# Mutations in a minibinder against Daphnia centromere protein X

A tyrosine at the end of one helix of Daphnia centromere protein X touched two helices of the starting 89-residue minibinder. Around it lay a largely hydrophobic site, bordered by loops. All structures and outcomes here were computed: a prediction, not an assay, decided each comparison.

Target: MDSYEDIFERKKSAVKFKEGLIHELMKMYTTNHKTKIGNEAVTAVNEIMLKFLNEVVWRAMNQAHNEGLNNVNLDNIEKILPQLLLDFA

Starting binder: SNKFKFSKEAIRALTKLVLILIIGALSSEGKGIKFPFEDEDEDEEEEELLEELADDLKSALDVIPDAKPFPGDLADSIPKLLKSIFNID

Folding the sequences together gives this model.
Amino acid sequence: MDSYEDIFERKKSAVKFKEGLIHELMKMYTTNHKTKIGNEAVTAVNEIMLKFLNEVVWRAMNQAHNEGLNNVNLDNIEKILPQLLLDFA
Amino acid sequence: SNKFKFSKEAIRALTKLVLILIIGALSSEGKGIKFPFEDEDEDEEEEELLEELADDLKSALDVIPDAKPFPGDLADSIPKLLKSIFNID
Repeated sequence: MDSYEDIFERKKSAVKFKEGLIHELMKMYTTNHKTKIGNEAVTAVNEIMLKFLNEVVWRAMNQAHNEGLNNVNLDNIEKILPQLLLDFA
Repeated sequence: SNKFKFSKEAIRALTKLVLILIIGALSSEGKGIKFPFEDEDEDEEEEELLEELADDLKSALDVIPDAKPFPGDLADSIPKLLKSIFNID
């Protein structure tokens, strides 16, 4: 029987952005188009994006819940954004 | 029942936030996040990639609310990864 931590890791790994897409986005915003973007960098950015998205989503859902809402609207994200930026600065 | 629905504007805002991480990862200077929710600054190629990113984000949003928050991951892992990639102390 898989441990509780193993179940968490499986669910986390099932939520991924396409690495080809991340590679293209990184290439689009690289100021030096001769710069090579290695696979390790793409994978690291993917992990950061997923962990960041998870944090933002849960903060937004909590904020919406505190207002008695069942939906996350733009206003909910705007309200959590200042503290989010301070926490990651 | 326990699932929040995300408005299109919320999804676009989340997509732009994730894009800012990609840009920050490419910048060796680790510039601060500016996040006005402004429309119409994207060219057609950028818009196509951002729509694809939003589609991947929608798929993640279907999974994240069903997964339990990861204990410790939010407090430890994201700031450490950002510091490692952006050279921020």

Each design was compared with its parent, the best design up to that point. Residues belong to the binder unless marked as the target's.

## A10->M + I23->M + D56->Y + P69->Y

The predicted grip of this variant loosened greatly. No reliable pose emerged, so the cause remained open. In the parent, D56 in helix 2 formed a salt bridge with target K18, which tyrosine cannot do. A10 and I23 in helix 1 lay against target V72 and Y29, respectively.

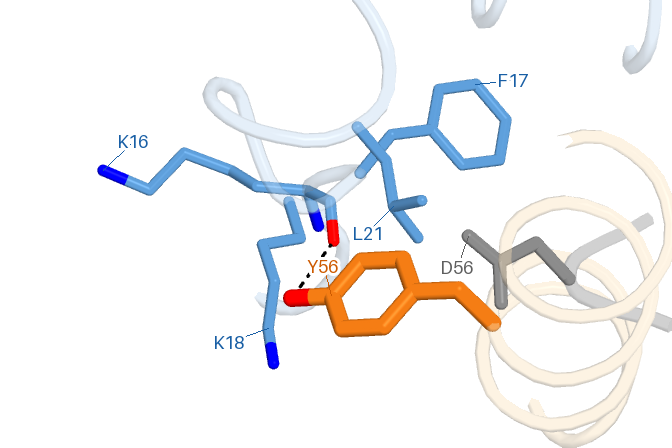
D56->Y near target F17, K18 and L21, with the old side chain gray, the new one orange and target residues blue. Only one of the repeated predictions is pictured each time, with dashes for its possible hydrogen bonds; the text counts only contacts that most of the models share.

## I33->V + L57->V + P69->D

Predicted binding was better than the parent's, and this design became the parent. V57 in helix 2 kept the contact with target L53 and added target F17. Around V33, loop residues G32 and K34 gained backbone hydrogen bonds to target T31 and Y29. These probably anchored the loop, although no mutation was tested alone.

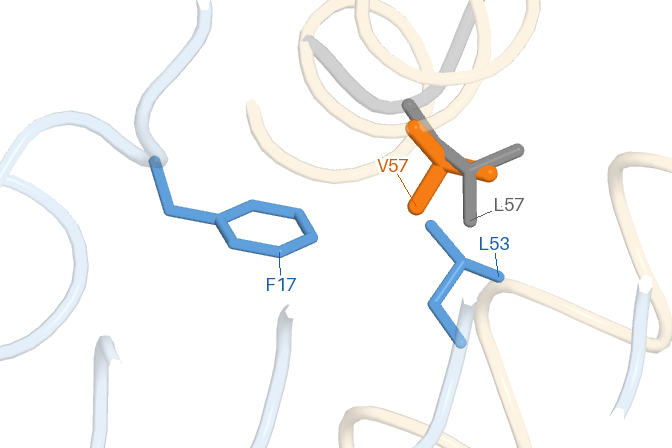
L57->V beside target F17 and L53.

## A10->I + L14->N + L49->I + K68->L

Affinity was expected to fall sharply with these mutations, and the pose was uncertain. L14 in helix 1 had rested on target L53, V56 and I77, a nonpolar patch that would probably suit asparagine poorly. L49 in helix 2 had also been well engaged, and isoleucine changed its shape.

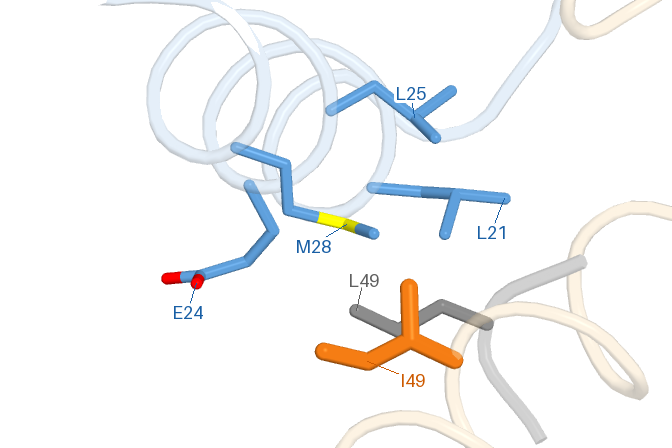
L49->I near target L21, E24, L25 and M28.

## A60->I + L61->V

In the model, this pair enhanced binding, and it was carried forward. A60 in helix 2 had only grazed the target, whereas isoleucine reached target V15, K16, F17, L50 and L53. Filling this mostly hydrophobic space probably outweighed the reduced contact between position 61 and target V57.

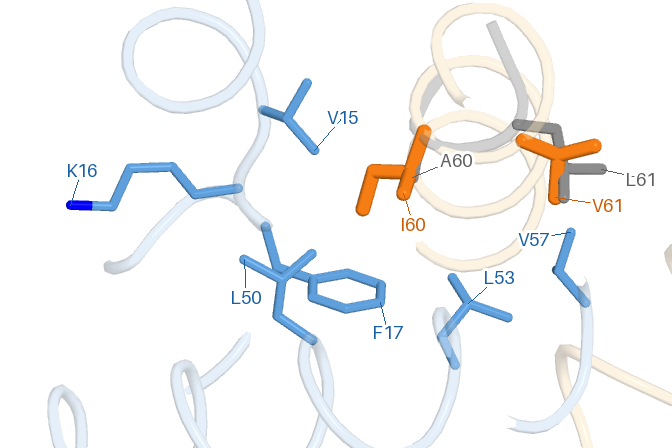
A60->I + L61->V among target V15, F17, L50, L53 and V57.

## F4->Y + S7->G + A13->V + I64->V

These mutations left predicted binding essentially unaltered, so the parent stayed. Y4, in the N-terminal loop, added a hydrogen bond to target H65, and G7 preserved the backbone bond to target V72. V13 settled against target L74, while V64 lost target N54 and W58. Gains and losses may have cancelled.

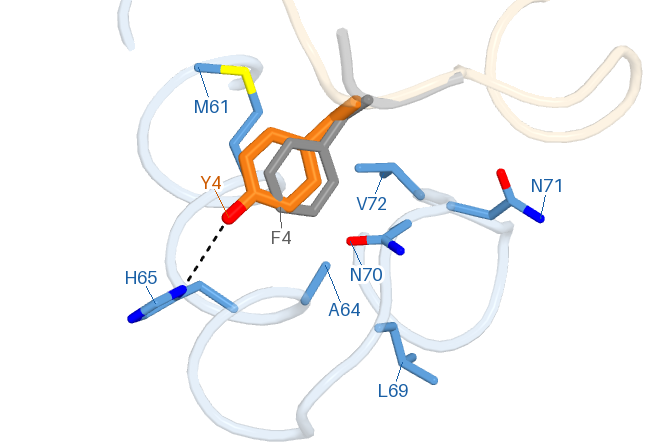
F4->Y beside target M61, A64, H65 and V72.

## F4->Y + A13->L + K31->F + E45->K

This set seemed to help modelled binding and gave the next parent. In helix 2, K45 replaced a like-charge approach to target E24 with a salt bridge. L13 in helix 1 lay firmly against target L74 and I77, and loop residue F31 added target T30. Y4 again bonded to target H65, but the preceding tie suggested that the other mutations contributed.

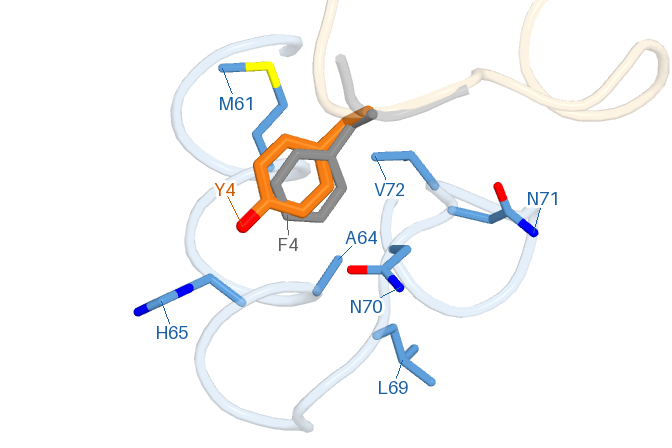
F4->Y near target M61, H65, N70 and V72.

## F31->W + L53->V + I60->F + P65->R

The variant's computed hold on the target weakened greatly. Shortening L53 in helix 2 removed its contact with target F17. F60 touched the same residues as isoleucine, perhaps with more crowding, and W31 left target T30 for target M26 and I37. R65 remained against target M61.

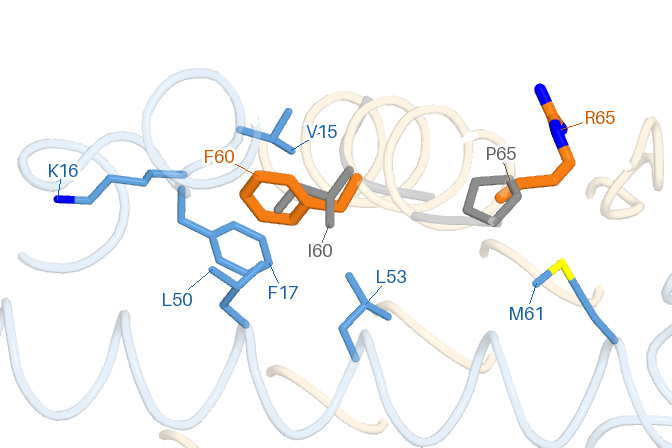
I60->F + P65->R with target F17, L50, L53 and M61.

## V33->L + K34->V + A75->M + F86->I

This design was predicted to bind less well than the parent. V34 kept the loop's backbone bond to target Y29 but no longer lay against that residue or target T30. E46 also lost its packing on target Y29. New contacts from M75 in helix 3, including target F88, apparently did not compensate.

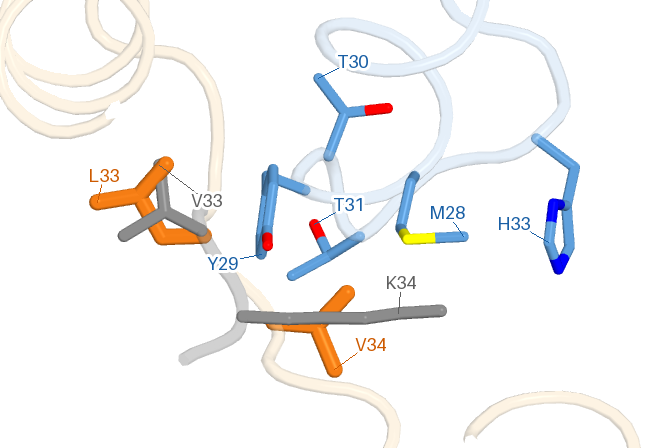
K34->V + V33->L along target Y29, T30 and T31.

## L17->V + V18->E + E52->R + F70->L

Expected affinity decreased steeply, and the binder adopted a different pose. E18 in helix 1 put a charge against hydrophobic target M49, a plausible cause. V17 retained target F52 and L81, while R52 and L70 lost their contacts with target L21 and N54, respectively.

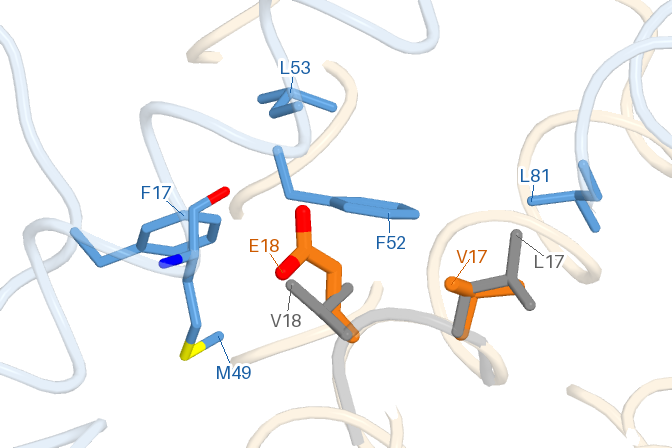
V18->E + L17->V near target M49, F52 and L81.

## I85->F + D89->V

The modelled pair appeared to leave binding unaffected and was not kept. F85 in helix 3 met target I48 just as isoleucine had, so the ring found no additional partner. Position 89 had no lasting target contact with either side chain.

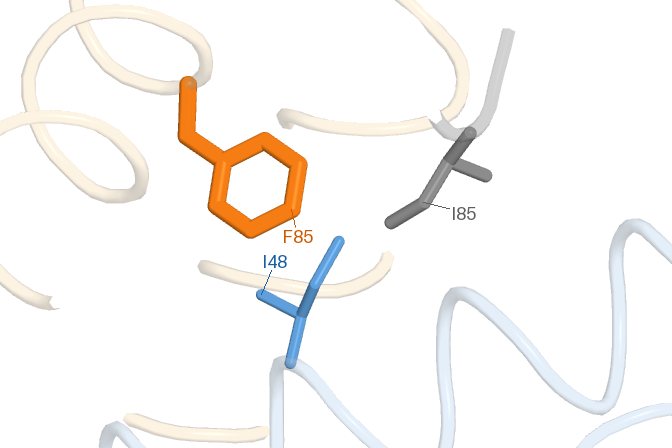
I85->F beside target I48, with the parent laid onto the new pose.

## Y4->A + F6->Y + L21->T + K34->F

Together these mutations greatly reduced predicted binding. A4 gave up all of the tyrosine's contacts, and Y6 lost target M61. In helix 1, the smaller, polar T21 kept target F52 but lost target I48 and M49. Two hydrophobic patches were thus depleted at once, although F34 preserved the backbone bond to target Y29.

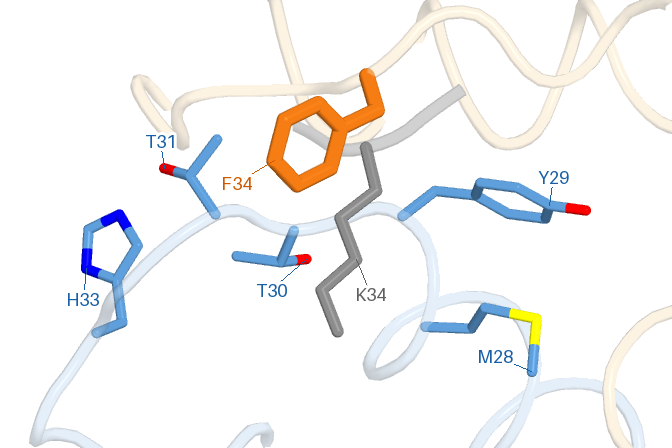
K34->F beside target Y29, T30 and T31.

## S7->I + L19->V + V33->L

These mutations seemed to hurt binding badly in the prediction, which gave no dependable pose. S7 had bonded through its backbone to target V72, and L19 had touched target Y29. Glycine was tolerated at position 7 earlier, so isoleucine may have been too bulky, but the contacts could not settle this.

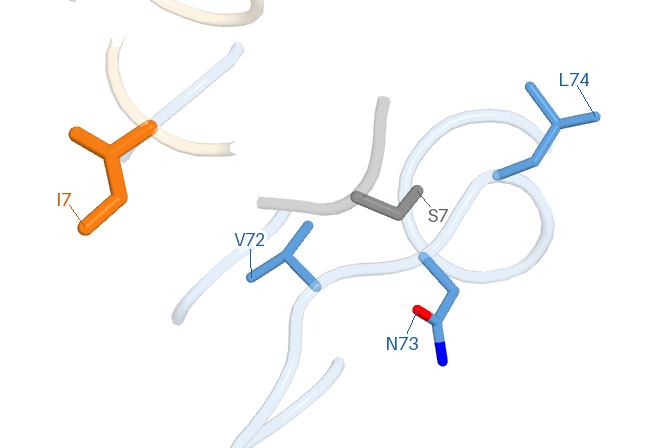
S7->I near target V72, N73 and L74, with the variant laid onto the parent's pose.

## V63->I + I64->V + L81->F + D89->E

The predicted grip neither tightened nor loosened, and the parent was retained. I63, at the end of helix 2, lost target V15, and V64 kept only target V57. F81 in helix 3 sat more firmly on target I48, possibly offsetting those losses.

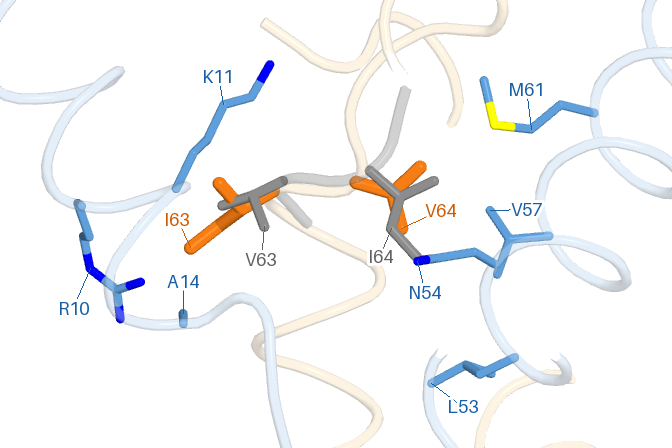
I64->V + V63->I near target A14, L53, N54 and V57.

## V18->W + D66->E + F70->Y + I78->L

Computed binding was far worse than the parent's. W18 extended from target M49 to target F17, I22 and L25, while binder I22 was shifted from target M49 to V45. L78 also gained neighbors. The added contacts did not explain the decline, but tryptophan may have overfilled the space beside helix 1.

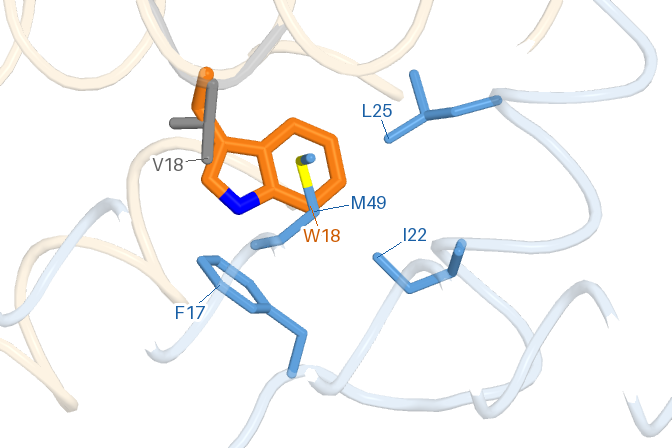
V18->W among target F17, I22, L25 and M49.

## Y4->N + F31->S + V57->M + F70->L

Affinity was predicted to decrease with this set. N4 lost the whole patch around target M61, H65 and V72, and S31 only brushed target T35. M57 kept the valine's partners. As with the earlier alanine, removing the ring at position 4 was a likely contributor.

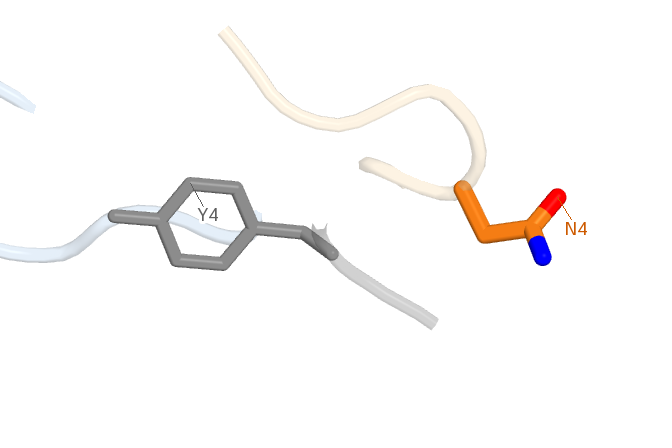
Y4->N, with the parent laid onto the new pose and no target residue close enough to be drawn.

## F70->I + D73->N + L81->K

Modelled binding appeared unchanged, and these mutations were not adopted. Loop residue I70 lost target N54, N73 stayed off the interface, and K81 approached the like-charged target K51. The tolerance of these changes suggested that the positions were peripheral.

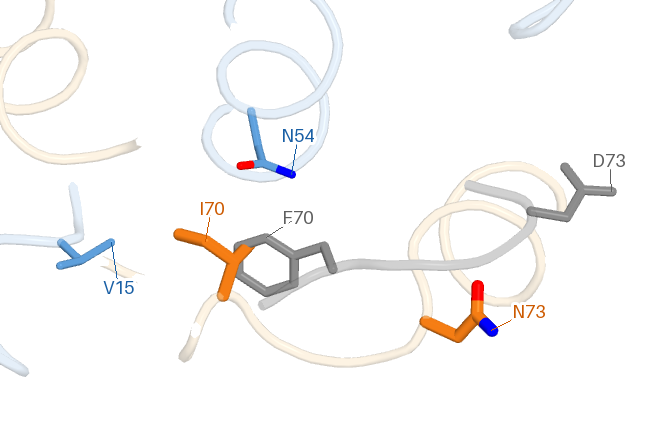
F70->I + D73->N with target V15 and N54, the parent laid onto the new pose.

## K8->S + L21->F + I22->L + I64->K

In this binder, the mutations boosted predicted binding and were kept. F21 retained target I48, M49 and F52 and reached target F88, plausibly filling this hydrophobic pocket better. L22 lost target M26, K64 stayed against target N54 and V57, and S8 made no steady contact. The ring's contribution was not isolated.

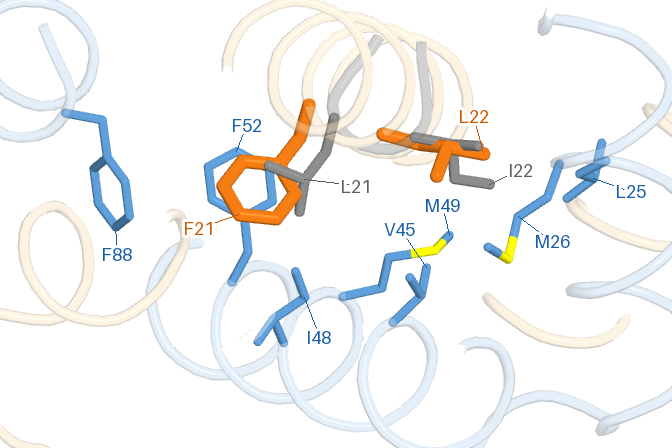
L21->F + I22->L among target L25, I48, M49, F52 and F88.

## The final design and the target's preferences

That last design was the best overall, with a confidently modelled interface and far better predicted binding than the start.

Final binder: SNKYKFSSEAIRLLTKLVLIFLIGALSSEGFGVKFPFEDEDEDEKEEELLEELADDVKSIVDVKPDAKDFPGDLADSIPKLLKSIFNID

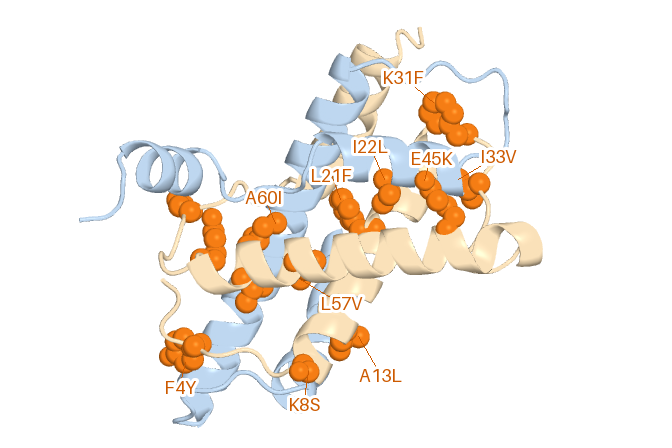
The final complex, with the target pale blue, the binder pale orange and side chains that differ from the start as orange spheres.

Because mutations came in groups, the preferences at single positions were inferred. The predictions favored a hydrophobic face on helix 1: L13, L14 and L17 against target F52, L53, I77 and L81, a compact V18, and F21 reaching target F88. On helix 2, they favored aliphatic L53, V57 and I60 around target F17, flanked by K45 opposite target E24 and D56 opposite target K18. In the loops, they favored aromatic residues at 4 and 6 against target M61 and V72, and backbone hydrogen bonds to target V72, Y29 and T31.

The predictions disfavored designs with polar or charged residues at 14, 18 or 21, large rings at 18, 56 or 60, or no ring at 4. The substitutions tried at 64, 81, 85 and 89 were tolerated.